Student: What are the target and the starting design, and how do they fit together?

The target, an ACT domain-containing protein from Sphingomonadales: MEASSATGTATFVVTAARCPQLLCRLLGLFAQQDRVVEALSVEARPRGYRAAITIAGIDAQRAEIIEHKMRAIVSVRTVRLRFG

The starting binder, a 94-residue minibinder: DSSTFRIRAELKIYEIGPDDEDALELLATYTAEIEVDADKVSPEDLKPLREIFREFKKAQKNENLAFTFTIRAIDPNEEQKKVFLKILLYLLSQ

Tutor: The binder's third strand pairs with the target's strand from Glu38 to Ala44 through backbone hydrogen bonds. Its second helix lies against the target's Leu23, Cys24, Leu27, Ala31, Val36 and Val37, while its Glu21 and Asp22 form salt bridges with the target's Arg47 and Arg45. All structures and outcomes here are computed, and none has been confirmed by experiment.

Student: The binder's Glu78, in the second helix, grazes the target's Val36. Can I order Glu78 to Arg without worrying about losing binding?

Tutor: Yes, binding is predicted to hold steady. Arg also only grazes Val36, so charge probably matters little here. The binder's Glu21 loses a backbone hydrogen bond to the target's Arg45 at no apparent cost. The starting design remains the running best.

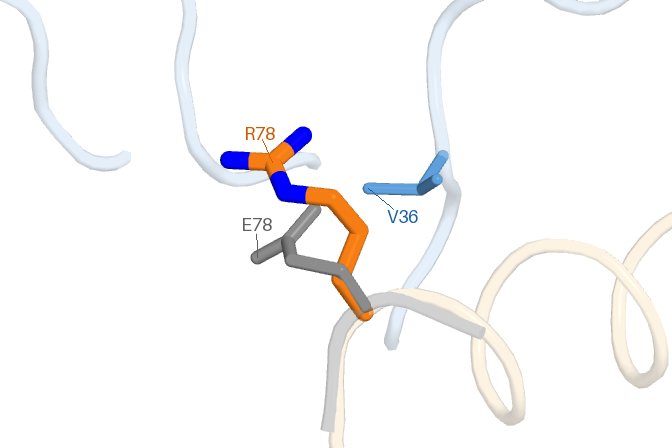
Glu78 to Arg beside the target's Val36, with the old side chain gray, the new one orange and target residues blue. In every panel, a dashed line is a polar contact in that particular model; the text counts only contacts that most of the models share.

Student: In that helix, Leu89 rests on the target's Leu27. Give me a call on Leu89 to Tyr: keep, cut, or indifferent?

Tutor: Cut; predicted binding worsens sharply. Tyr still touches Leu27 and adds hydrogen bonds to the target's backbone at Leu27 and Gly28. Its large, polar-tipped ring may fit poorly between the helices despite those bonds.

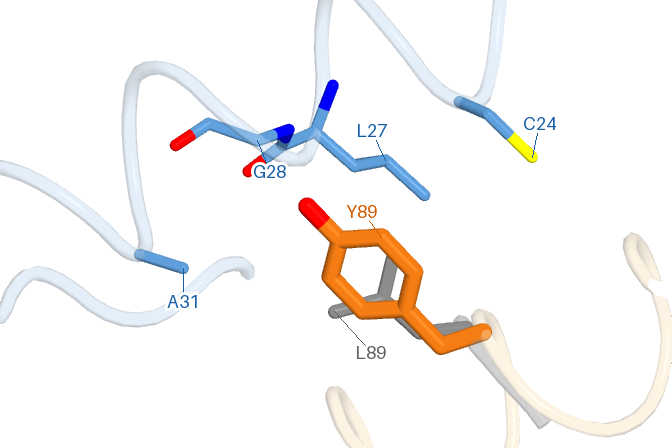
Leu89 to Tyr, with the target's Cys24, Leu27, Gly28 and Ala31.

Student: Phe69, in the binder's third strand, pairs backbones with the target's Val42. Would swapping the running best for the Phe69 to Val mutant be an improvement?

Tutor: No, a predicted setback. Val keeps the pairing and packs against Val42, but the binder's Ile71 loses its packing against the target's Leu40, and Glu21 again loses its backbone bond. The larger ring may support the surrounding packing.

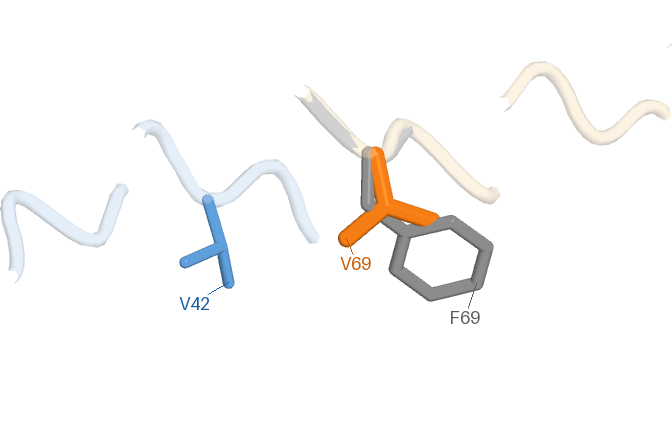
Phe69 to Val, with the target's Val42.

Student: The binder's Leu24, in the second strand, leans on the target's Arg45. True or false: Leu24 to Asn would cost some binding.

Tutor: False; predicted binding is retained. Asn hardly reaches Arg45, which suggests that this contact contributes little. The change is not adopted.

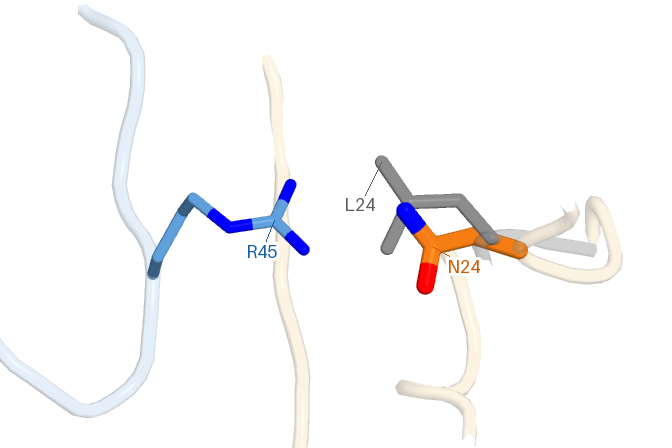
Leu24 to Asn, with the target's Arg45.

Student: Leu92, near the end of the binder's second helix, touches the target's Leu23 and Cys24. Suppose Leu92 to Tyr were present. Would this be a poorer binder?

Tutor: Yes, a much poorer one in the prediction. Tyr keeps both contacts and reaches the target's Leu27. Elsewhere, the binder's Phe67 meets the target's Tyr49, and its Gln60 loses a backbone hydrogen bond to the target's Arg18. The bulkier ring may push the binder out of its preferred seating.

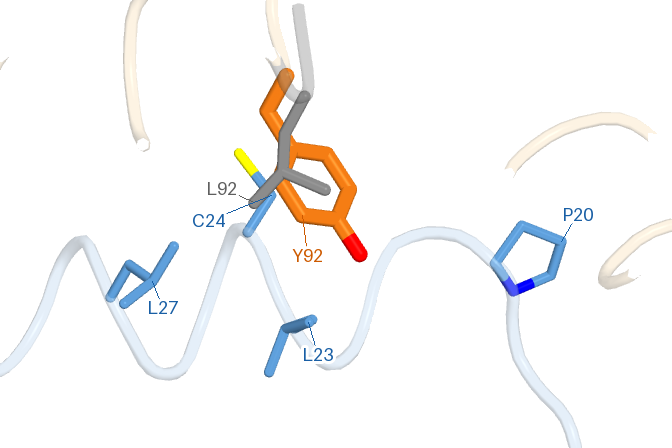
Leu92 to Tyr, with the target's Pro20, Leu23, Cys24 and Leu27.

Student: Phe56, in the binder's first helix, also touches the target's Leu23. Can you tell me how binding shifts, if at all, with Phe56 to Met?

Tutor: Predicted binding shifts upward, and this mutant becomes the running best. Met touches the same Leu23, so the contacts alone don't explain the gain. A flexible hydrophobic chain may settle there more easily than a rigid ring.

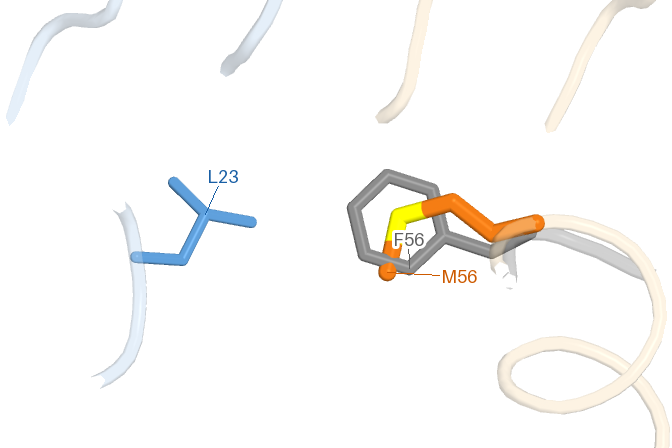
Phe56 to Met, with the target's Leu23.

Student: The binder's Ile71, in the third strand, meets the target's Leu40 through both backbone and side chain. Can I safely order Ile71 to Arg?

Tutor: No, binding is expected to drop steeply. The backbone bond survives, but the packing against Leu40 goes. The binder's Ala73 and Phe84 also lose their hold on the target's Glu38, as does Lys82 on the target's Val36. A charge in this hydrophobic spot probably unsettles the neighboring interface.

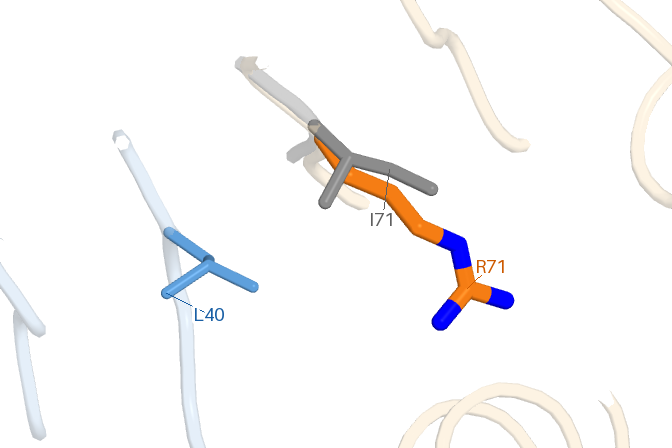
Ile71 to Arg, with the target's Leu40.

Student: In the running best, Leu85 of the second helix nestles among the target's Leu27, Phe30, Ala31 and Val37. What's your call on Leu85 to Met?

Tutor: Cut; modelled binding worsens. Met keeps the first three contacts and trades Val37 for Val36, while the binder's Leu92 picks up the target's Leu27. Branched Leu may fill this pocket more snugly.

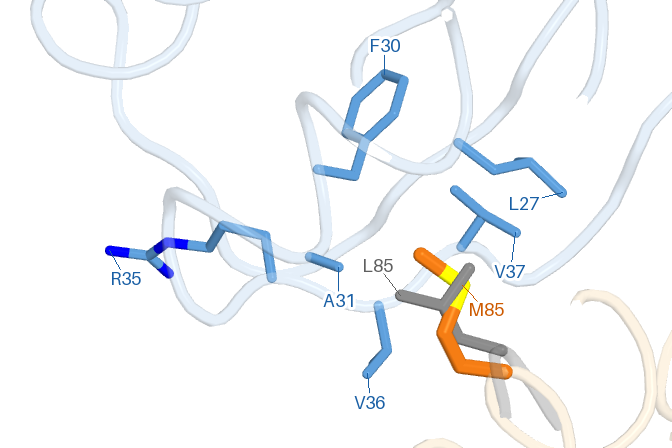
Leu85 to Met, with the target's Leu27, Phe30, Ala31, Val36 and Val37.

Student: One turn earlier, Lys81 lies against the target's Val36 and Glu38 and forms a salt bridge with the latter. Would swapping in Lys81 to Leu improve our hit?

Tutor: Yes, a predicted improvement, and it joins Met56 in the running best. Leu gives up the salt bridge but still touches both residues. Hydrophobic cover for Val36 and the carbon stem of Glu38 seems to be worth more than the charge pair.

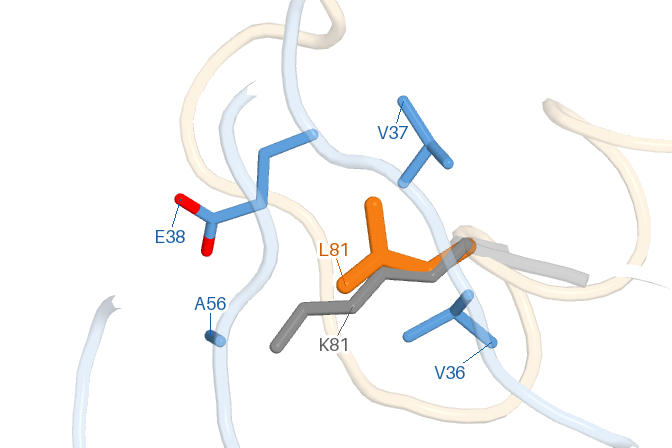
Lys81 to Leu, with the target's Val36, Val37, Glu38 and Ala56.

Student: Ala59, in the binder's first helix, makes a backbone hydrogen bond to the target's Arg18. True or false: Ala59 to Gly would cost binding.

Tutor: False; computed binding is about the same, so Ala stays. Gly keeps the bond, which needs no side chain, and the binder's Ala66 now touches the target's Arg45.

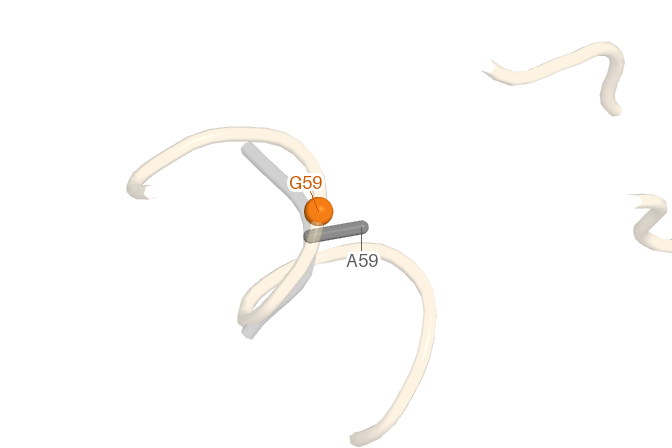
Ala59 to Gly, with no target residue near enough to draw.

Student: Glu10, in the binder's first strand, has no steady contact with the target. Suppose Glu10 to Thr were present. Would the binder be poorer?

Tutor: No, it is predicted to be about as good, and Glu stays. Thr makes no lasting contact either. The binder's Ala66 again meets the target's Arg45, so that contact is probably not specific to either change.

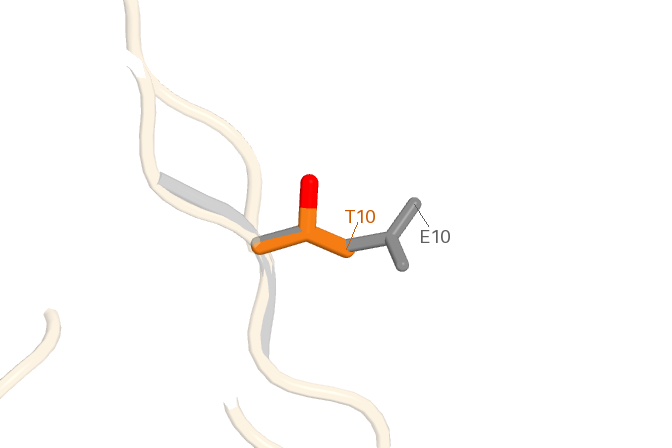
Glu10 to Thr, with no target residue close enough to show.

Student: Back to the binder's Ala59 and its backbone bond to the target's Arg18. How does binding shift with Ala59 to Thr?

Tutor: In the prediction it doesn't, and the running best stands. Thr has no steady target contact, and the same Ala66 contact appears. Since Gly keeps the bond and Thr loses it with similar outcomes, the bond looks dispensable.

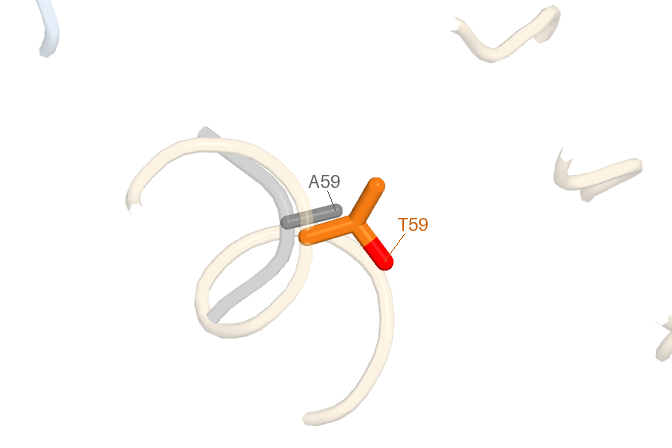
Ala59 to Thr, with no target residue within drawing range.

Student: The binder's Leu89 still rests on the target's Leu27. Can I order Leu89 to Lys without losing binding?

Tutor: No, predicted binding falls a long way. Lys leaves Leu27 and only brushes the target's Ala31, while the binder's Leu85 loses the target's Phe30. Together with the Tyr mutant, this suggests the site prefers a compact, wholly nonpolar side chain.

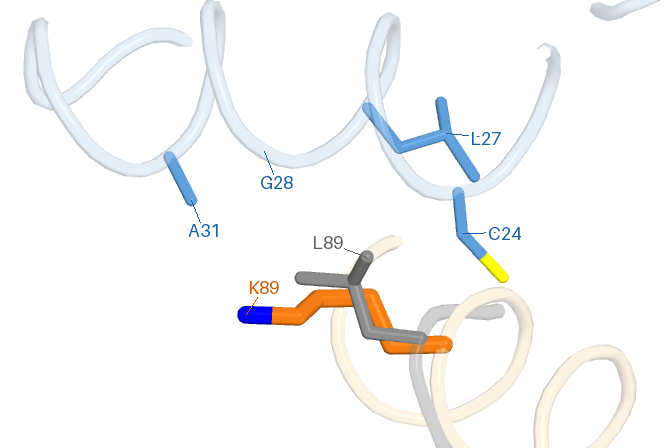
Leu89 to Lys, with the target's Cys24, Leu27, Gly28 and Ala31.

Student: The binder's Ser42 sits in a loop with no regular target contact. Ser42 to Asp: keep, cut, or indifferent?

Tutor: Indifferent; predicted binding is flat, and Ser stays. Asp finds no partner on the target either, so its charge probably goes unfelt.

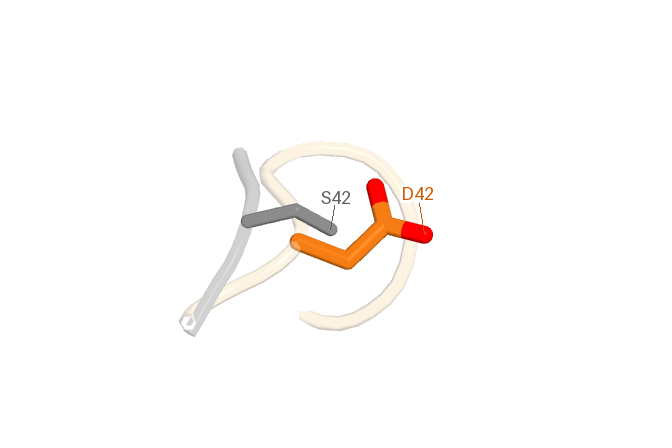
Ser42 to Asp, with no target residue nearby to draw.

Student: With Leu81 in place, the binder's Leu85 still touches the target's Leu27, Phe30, Ala31 and Val37. Would Leu85 to Met improve this running best?

Tutor: No, it is again a predicted setback. This time Met keeps all four contacts and adds the target's Val36, so losing Val37 cannot explain both results. Side-chain shape, or the cost of ordering a flexible Met, is a likelier reason.

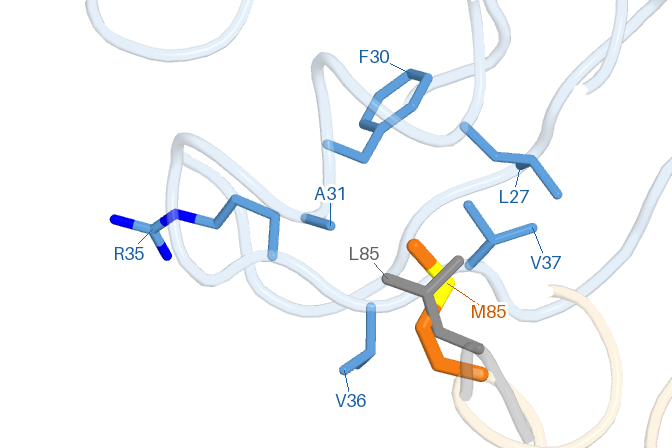
Leu85 to Met in the Leu81 design, with the target's Leu27, Phe30, Ala31, Val36 and Val37.

Student: The binder's Leu24 now only skims the target's Arg45. True or false: Leu24 to Lys would cost binding.

Tutor: False; modelled binding holds, and Leu stays. Lys has no steady target contact. As with Asn, the position appears to matter little.

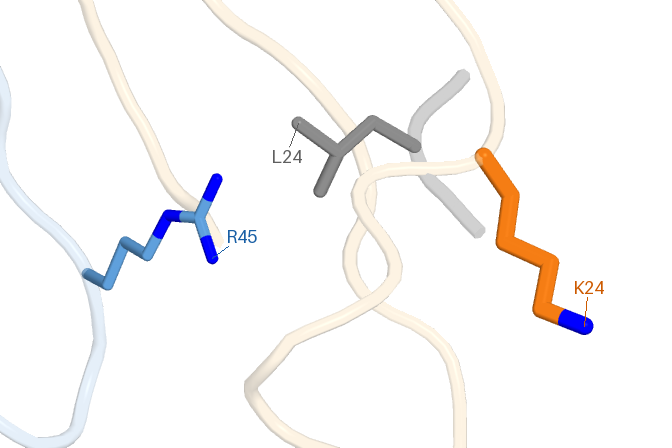
Leu24 to Lys, with the target's Arg45.

Student: Which design comes out best overall?

Tutor: The one carrying Phe56 to Met and Lys81 to Leu, which has a confidently modelled interface and is predicted to bind better than the start.

Its sequence: DSSTFRIRAELKIYEIGPDDEDALELLATYTAEIEVDADKVSPEDLKPLREIFREMKKAQKNENLAFTFTIRAIDPNEEQLKVFLKILLYLLSQ

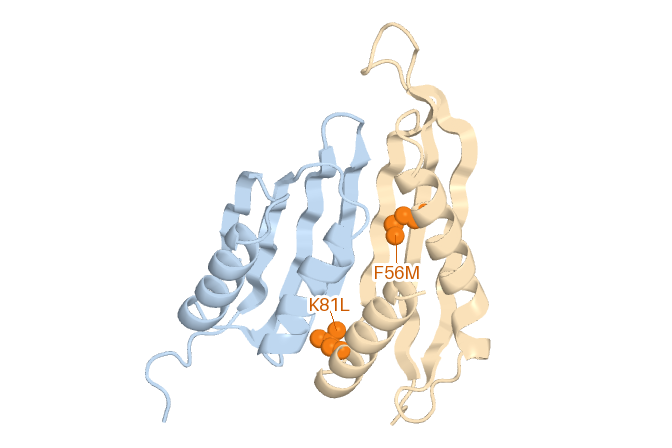
The whole final complex, with the target pale blue, the binder pale orange and the side chains that differ from the start as orange spheres.

Student: So what does this target want from a binder?

Tutor: The predictions favor a paired strand beside a closely fitted hydrophobic patch. The binder's Phe67, Phe69, Ile71 and Ala73 pair backbones with the target's Ala44, Val42, Leu40 and Glu38, with Phe preferred to Val at 69 and hydrophobic Ile to Arg at 71. Against the target's helix from Leu23 to Ala31, they favor Leu at binder positions 85, 89 and 92 and flexible Met at 56. At binder position 81, Leu over the target's Val36 and Glu38 beats a salt-bridging Lys.

Binder positions 10, 24, 42, 59 and 78 tolerate the changes tried. The predictions argue against positive charge at 71 or 89, bulky Tyr at 89 or 92, and Met at 85, even where those side chains make extra contacts.